The binder, a 79-residue minibinder, covered a surface made of β-strands and neighbouring loops on a threonyl-tRNA synthetase editing domain-containing protein. Its second helix lay across this surface, its third strand ran beside a target strand, and its tail reached toward the loops.

Target sequence: MRFLMLHVDFFKSALTEKGRSPVVEPPDPPVTVVENALVVLTSVEKQDEKAPHQVAEKAAAEIAATATNLKVENVLLHPFAHLFAELSRPEMAVKVMDMVKEILLQKGYQVSRTPFGWFNTLEIKAKGHPYSRVARIITPD

Starting binder: ESLEEILERFARAFKERYGVEITYSIDDDGSIELDPDVSKASNSAPRELFNFLAYLASIAPLYFRIEMPPDDGYLDEEQ

Folding the sequences together gives this model.
């Protein structure tokens, strides 16, 4: 699992067209806006399929540590295939991201996820401090 | 190296590699603004651009709007 975390003033995702994935979630919401958030651009990898719950636990721990350091309570998970990852099956990607979301909710964060399987327009205002960019690679044991 | 030099060097290299013009502005408060169109470029173009934008986000306030191309990582080759 690979993710790129951004500390943002503002993030907007507007769904445009259905993607070519065999999994396309309902366009609900068609537009997502978050403010003062940790945005987690996420790729679930093929190797994660052997231990998806373990990968989700490790990823949630890294995200929570970053959010705590930044004093951010609002977390957005965004499906994002552009991190040079060898991607999992799309069903597995949705499953792992929802596991991460559930773990973070249980830790007391405000968590949302954008719909999977869509083209989108991204509008981002990043805060621009040394810790506003964090990249991680999580692997199963 | 100044922020302007970093941006110019990246914009030049990106245009040479992908044929995509990157225009940018630096606001009075030092914020960077970009609105590149990579929707017709190869999948490497948006990936390299995001890596650079993420780096910029560590050194300056950054605003950008981008249309993402389809991810062909979910496309198998036809037999």
């Amino acid at each position: 699992m690979r993710f790129l975390m951004l500390h943002v003033d503002f993030f907007k995702s507007a769904l445009t067209e259905k993607g070519r994935s065999p999994v396309v979630e309902p366009p609900d919401p068609p537009v997502t806006v978050v403010e003062n958030a940790l945005v987690v651009l996420t790729s679930v990898e093929k190797q994660d399929e052997k231990a998806p719950h373990q990968v989700a636990e490790k990823a949630a721990a890294e995200i929570a540590a970053t959010a705590t350091n930044l004093k951010v309570e609002n977390v957005l998970l965004h499906p994002f295939a552009h991190l040079f990852a060898e991607l999992s099956r799309p069903e597995m990607a949705v499953k792992v991201m929802d596991m991460v979301k559930e773990i973070l909710l249980q830790k007391g964060y405000q968590v949302s996820r954008t719909p999977f399987g869509w083209f989108n327009t991204l509008e981002i205002k990043a805060k621009g401090h040394p810790y506003s960019r964090v990249a991680r690679i999580i692997t199963p044991d | 190296e100044s922020l302007e030099e970093i941006l110019e060097r990246f914009a030049r290299a990106f245009k040479e590699r992908y044929g995509v013009e990157i225009t940018y502005s630096i606001d009075d408060d030092g914020s960077i603004e970009l609105d590149p169109d990579v929707s017709k470029a190869s999948n490497s173009a948006p990936r390299e651009l995001f890596n650079f934008l993420a780096y910029l986000a560590s050194i300056a306030p950054l605003y950008f709007r981008i249309e993402m191309p389809p991810d062909d990582g979910y496309l198998d080759e036809e037999q």

Structures and binding effects alike were predicted from modelled interfaces rather than measured. Each trial made its swaps in the parent sequence, the best binder up to that point.

## Trial 1

Following I59→L and Y63→N, the complex was predicted to be less stable. Helix position 59 had little target contact with either side chain. On the strand, Y63 had packed against the target's E123 and hydrogen-bonded to it, whereas the shorter asparagine only rested on the target's K125. Losing the E123 interaction may have contributed, and neither swap was kept.

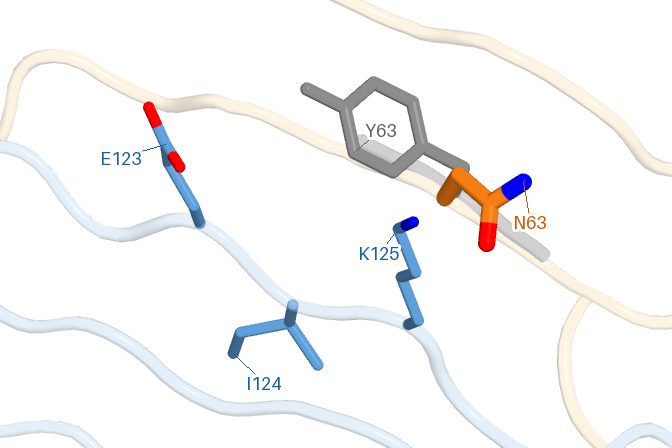
Y63→N near the target's E123, I124 and K125, with the old side chain gray, the new one orange and target residues blue. In every panel, a dashed line is a polar contact in that particular model; the text follows the consensus of the predictions, so the two can differ.

## Trial 2

With Y55→H and P69→E, binding was expected to stay about level with the parent sequence, which was retained. Before and after, helix position 55 only grazed the target's R133, and strand position 69 its H82 and F119. Such peripheral sites probably had little to lose.

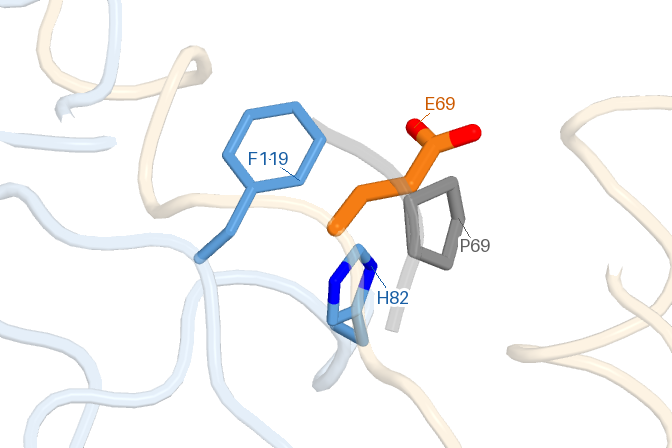
P69→E beside the target's H82 and F119.

## Trial 3

Swapped into the parent sequence, P46→V and N51→F boosted predicted binding. In the helix, P46 had made no lasting contact, but valine packed against the target's H82. N51 had brushed the target's R133, while phenylalanine settled on its F84. Both swaps set nonpolar side chains against rings on a target loop, a plausible source of the gain, though their shares could not be separated. This variant became the parent sequence.

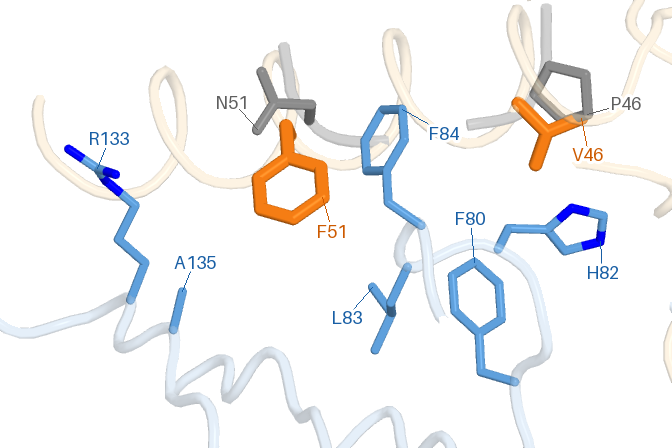
P46→V and N51→F near the target's F80, H82, F84 and R133.

## Trial 4

F50→M and L75→V were expected to leave affinity roughly intact, and were not adopted. From the helix, F50 had contacted the target's hydrophobic L41, F80 and L122, of which methionine kept only F80. In the tail, valine gave up L75's packing on the target's R20 and S21. These losses did not explain the level outcome.

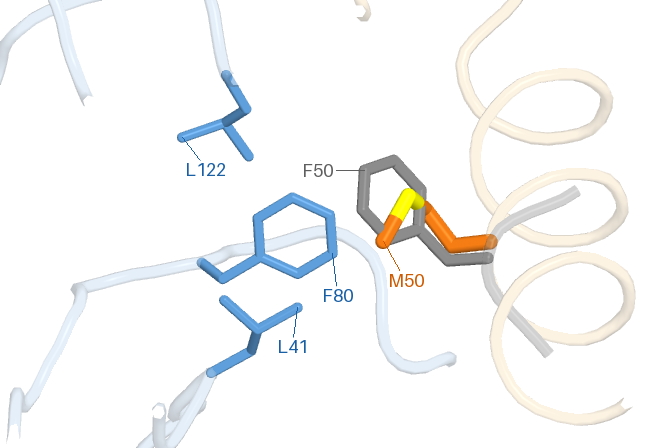
F50→M among the target's L41, F80 and L122.

## Trial 5

Given A57→Y and Y74→E, the model expected diminished binding, so the parent sequence stood. The backbone of A57, in the helix, had hydrogen-bonded to the target's H129 and S132. Tyrosine lost the H129 bond but added contacts with target residues including L6, H7 and K127, possibly crowding the site. In the tail, glutamate lost all of Y74's packing on the target's A81, L87, P90, A93 and F116. Either swap could have been responsible.

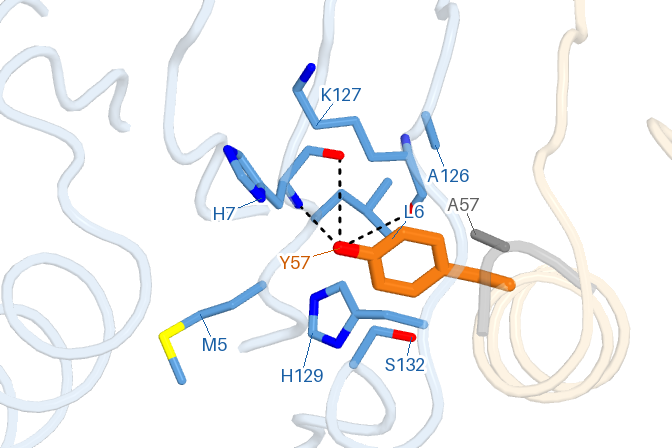
A57→Y near the target's L6, H7, K127, H129 and S132.

## Trial 6

For A60→V and F64→Q, predicted binding deteriorated, and both were discarded. Loop position 60 still only skimmed the target's G128. On the strand, glutamine preserved F64's backbone hydrogen bond and packing with the target's I124. The contacts gave no clear explanation, although a polar amide is generally a poorer partner for isoleucine than a phenyl ring.

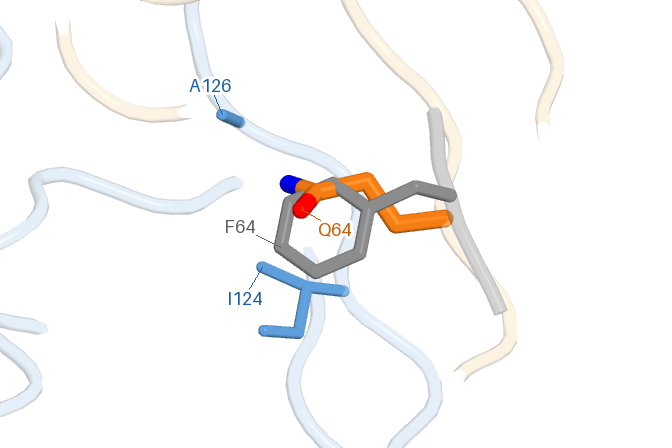
F64→Q beside the target's I124 and A126.

## Trial 7

Following A57→K and L75→F, the modelled complex was less stable, and the parent sequence remained. Lysine reached the target's L6, H7 and A126 but lost alanine's backbone bond to the target's S132. Phenylalanine kept the tail on the target's R20 and S21 and added P22. As in trial 5, a larger residue at 57 accompanied a decline, suggesting limited room there.

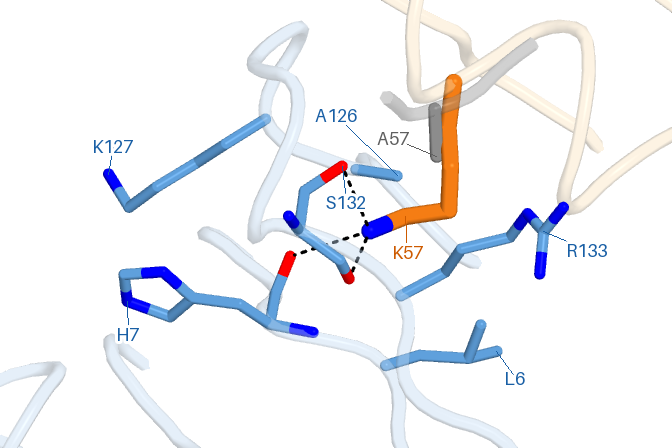
A57→K near the target's L6, H7, A126 and S132.

## Trial 8

With R47→M and S58→H in the helix, binding was expected to decrease, so neither was carried forward. Methionine packed on the target's H82 and F84, as arginine had. S58 had only lightly touched the target from G128 to R133, whereas histidine packed on its P130 and hydrogen-bonded to that residue's backbone. The new contacts did not account for the decline.

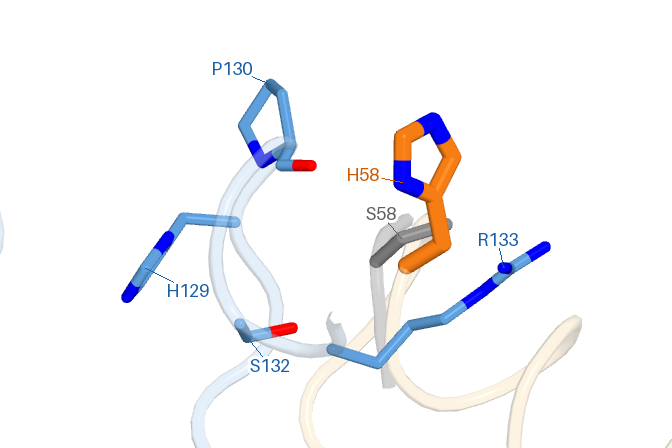
S58→H near the target's H129, P130, S132 and R133.

## Trial 9

Introduced together, D71→T, D76→N and E77→A left predicted binding about where it was. Threonine moved position 71's packing from the target's A81 to its H82, while positions 76 and 77 had no lasting contact before or after. Shedding these acidic tail side chains brought no evident advantage, and the parent sequence was kept.

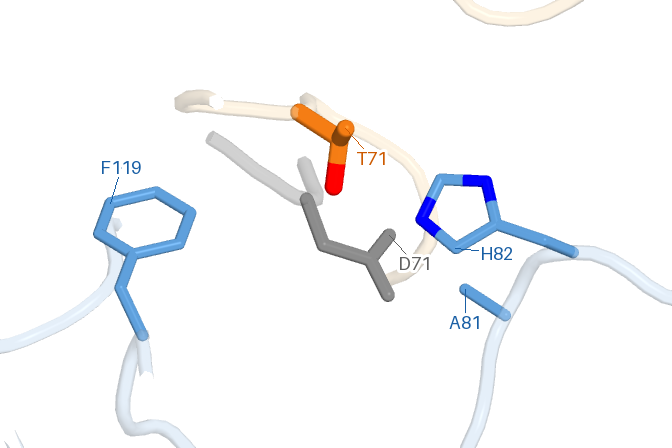
D71→T near the target's A81, H82 and F119.

## Trial 10

Y63→F and F64→L in the strand were expected to lower affinity, and were set aside. Lacking tyrosine's hydroxyl, F63 lost the hydrogen bond to the target's E123 and packed on its K125 instead. Leucine retained the backbone bond and packing with the target's I124. The pattern echoed trials 1 and 6, suggesting that one or both original aromatic residues mattered.

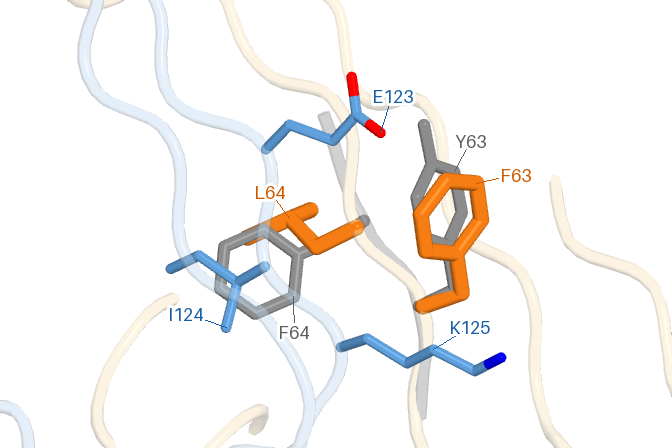
Y63→F and F64→L along the target's E123, I124 and K125.

## Trial 11

Given E48→A, A54→V and Y74→K, the model expected essentially unaltered binding, though the binder shifted its pose. In the helix, alanine dropped E48's faint contact with the target's F84, and V54 added the target's L6 to existing packing on L4 and R133. Lysine lost all of Y74's contacts. That loss was therefore tolerable here, perhaps offset by the other changes. The parent sequence stayed.

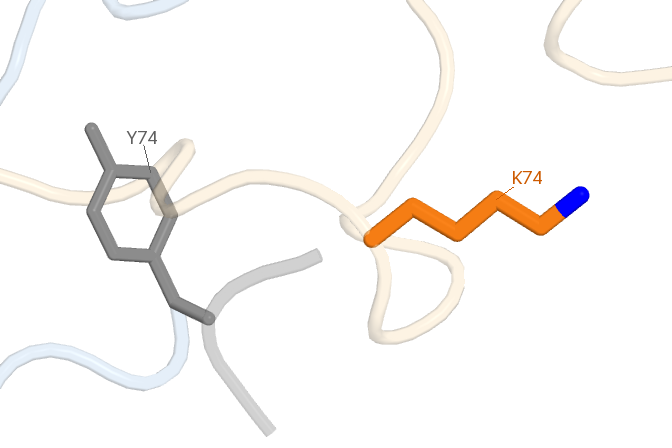
Y74→K with the old binder laid onto the new pose and no target residue near enough to draw.

## Trial 12

For F51→G and I59→K, predicted binding persisted nearly unchanged, and neither was adopted. Glycine removed the ring that had packed on the target's F84, while lysine, like isoleucine, only brushed its G128. This hinted that V46 mattered more than F51 in trial 3.

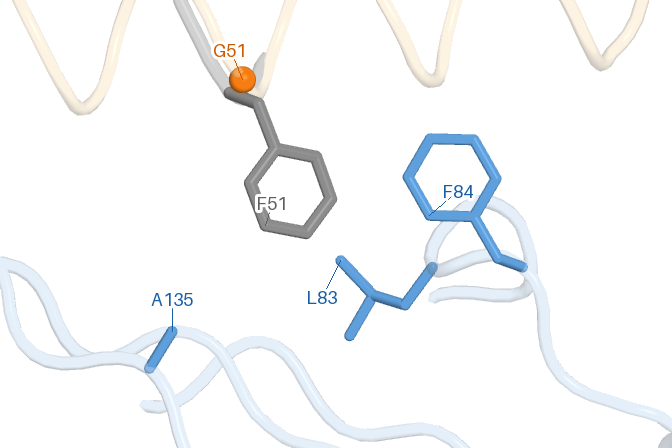
F51→G near the target's L83, F84 and A135.

## Trial 13

Following I66→T and G73→F, the complex was predicted to be about equally stable. Threonine kept the strand's hydrogen bond to the target's L122, which runs between backbones and needs no particular side chain. In the tail, G73 had grazed the target's L87, whereas phenylalanine packed on its L87, A93 and F116. The extra packing gave no net benefit in this pairing, and the parent sequence continued.

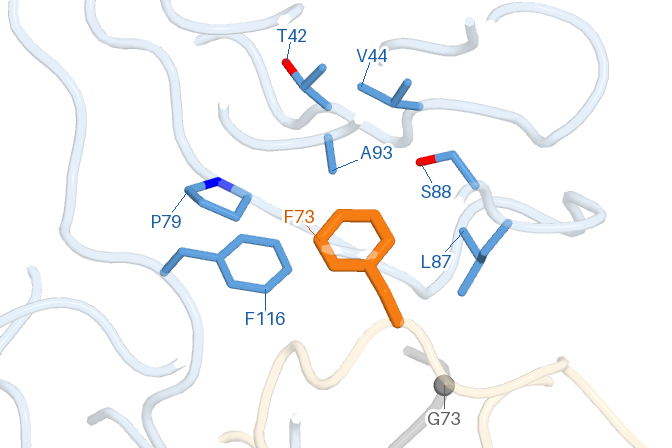
G73→F near the target's L87, A93 and F116.

## Trial 14

With A54→M and P70→M, binding was expected to decrease, so both were dropped. Like valine earlier, M54 added the target's L6 to alanine's contacts with L4 and R133. M70 lay on the target's F119, as proline had. Methionine's length at 54 or lost loop rigidity at 70 might have been costly, but the contacts did not settle it.

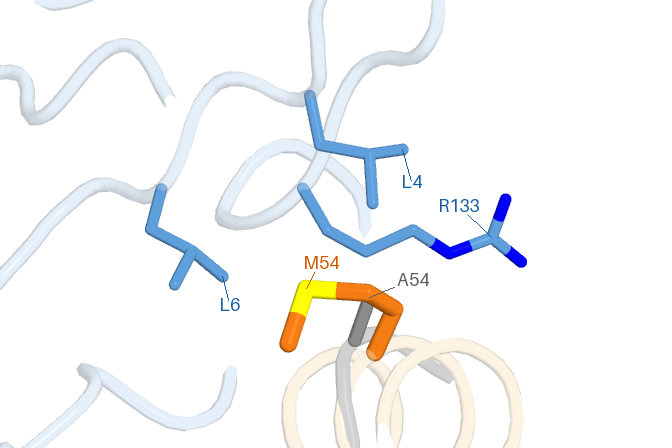
A54→M beside the target's L4, L6 and R133.

## Trial 15

Placed in the parent sequence, D71→S and D72→T made little difference to predicted binding and were not kept. Serine loosened D71's packing on the target's A81, and threonine lost D72's glancing contact with its R20 and F119. Neither tail aspartate appeared essential.

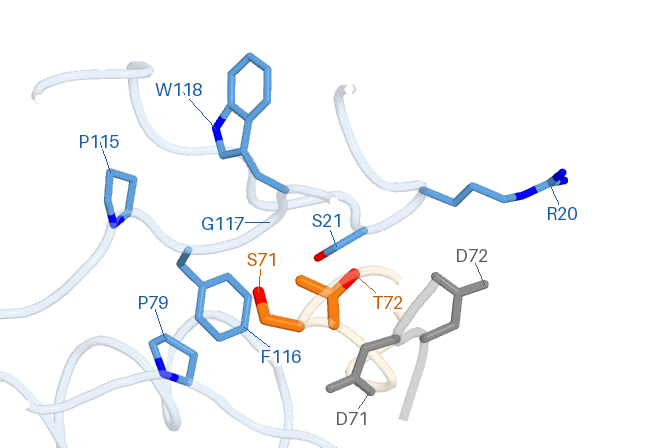
D71→S and D72→T near the target's R20, S21, P79 and F116, with the old binder laid onto the new pose.

## Trial 16

N43→R, L62→P and Y63→F were expected to lower affinity sharply, and were rejected. The variant could not be placed reliably on the target, so its contacts were unknown. Previously, N43 in the helix had hydrogen-bonded to the target's H82, Y63 to its E123, and L62's backbone to its A126. Proline lacks a backbone NH and fits strands poorly, making disrupted strand pairing a plausible but unproven cause.

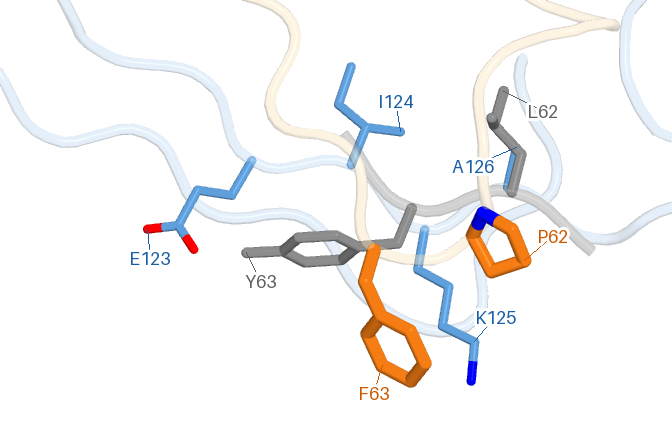
L62→P and Y63→F beside the target's E123 to A126.

## Trial 17

Given D35→S, F51→G and L75→E, the model expected much the same binding, leaving the parent sequence in place. Loop position 35 had no lasting target contact either way. Glycine again gave up the target's F84, and glutamate lost L75's packing on its R20 and S21. Both contacts again seemed dispensable.

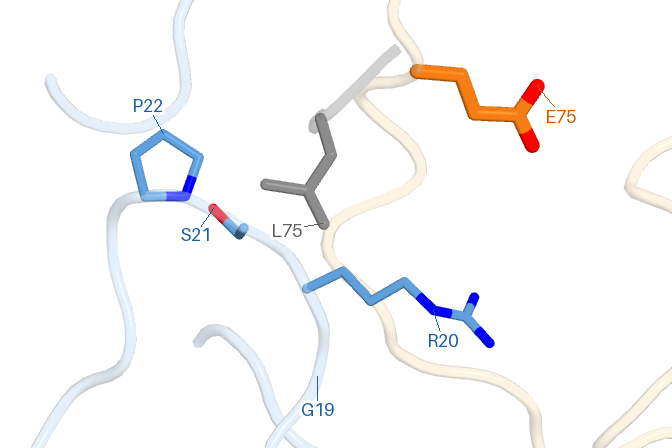
L75→E near the target's G19, R20, S21 and P22.

## Trial 18

For R47→G, D76→N and E77→A, predicted binding improved, and the variant became the parent sequence. R47 had packed on the target's H82 and F84, which glycine scarcely touched, and the tail swaps made no lasting contact. Those tail swaps had also appeared in the level trial 9, pointing tentatively to position 47. Removing bulk may have eased the helix's fit, but no new contact explained the gain.

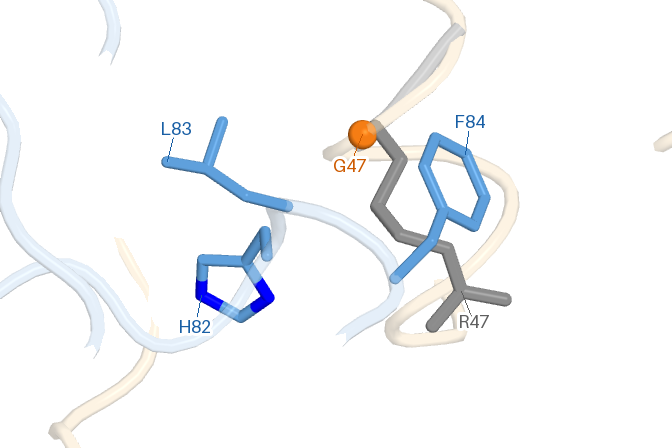
R47→G beside the target's H82, L83 and F84.

## Trial 19

Following F50→W, Y55→S and S58→D in the helix, the complex was predicted to be less stable, and none was kept. Tryptophan extended F50's packing to the target's L6 and I124, while position 55 still only grazed its R133. S58 had packed on that arginine, and aspartate added a salt bridge to it and contact with the target's P130. An oversized ring or the cost of burying a charge may have outweighed these additions.

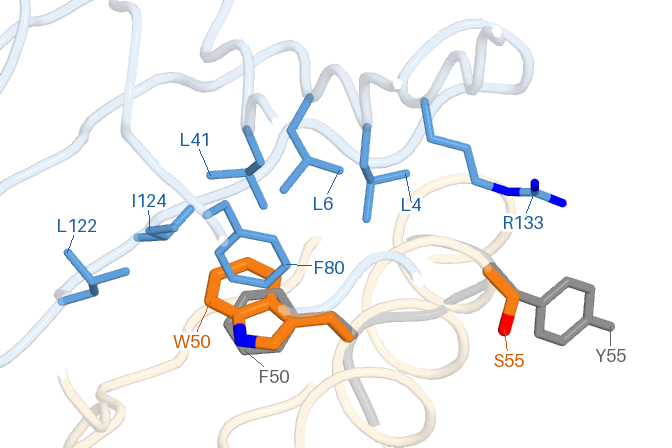
F50→W and Y55→S near the target's L6, L41, F80, L122, I124 and R133.

## What the predictions favored

The best design came from trial 18 and carried P46→V, R47→G, N51→F, D76→N and E77→A. It was predicted to bind better than the starting binder, with a confidently modelled interface.

Final binder: ESLEEILERFARAFKERYGVEITYSIDDDGSIELDPDVSKASNSAVGELFFFLAYLASIAPLYFRIEMPPDDGYLNAEQ

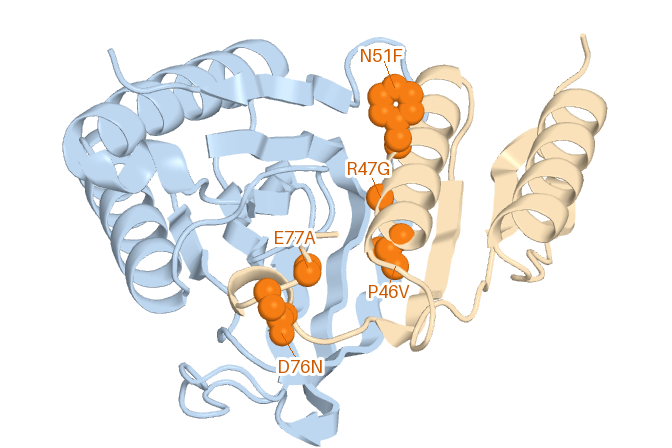
The final complex, with the target pale blue, the binder pale orange and side chains that differ from the start as orange spheres.

Because swaps always came in groups, preferences at single positions remained inferences. The predictions favored a binder strand whose backbone paired through L62, F64, I66 and M68 with the target's A126, I124, L122 and N120. Along it, they favored tyrosine at 63, donating a hydrogen bond to the target's E123, and phenylalanine at 64 against its I124.

In the binder's helix, they favored F50 on the target's hydrophobic L41, F80 and L122, with methionine tolerated, and small residues at 54, 57 and 58. Beside the target's H82, the best arrangement combined a hydrogen-bonding N43, a compact nonpolar V46 and glycine at 47. Position 51 and much of the tail were more permissive, although Y74 packed broadly on the target.

The changes to avoid, by these predictions, were proline in the pairing strand, replacement of Y63 or F64, and large side chains at 54, 57 or 58, even when they added contacts.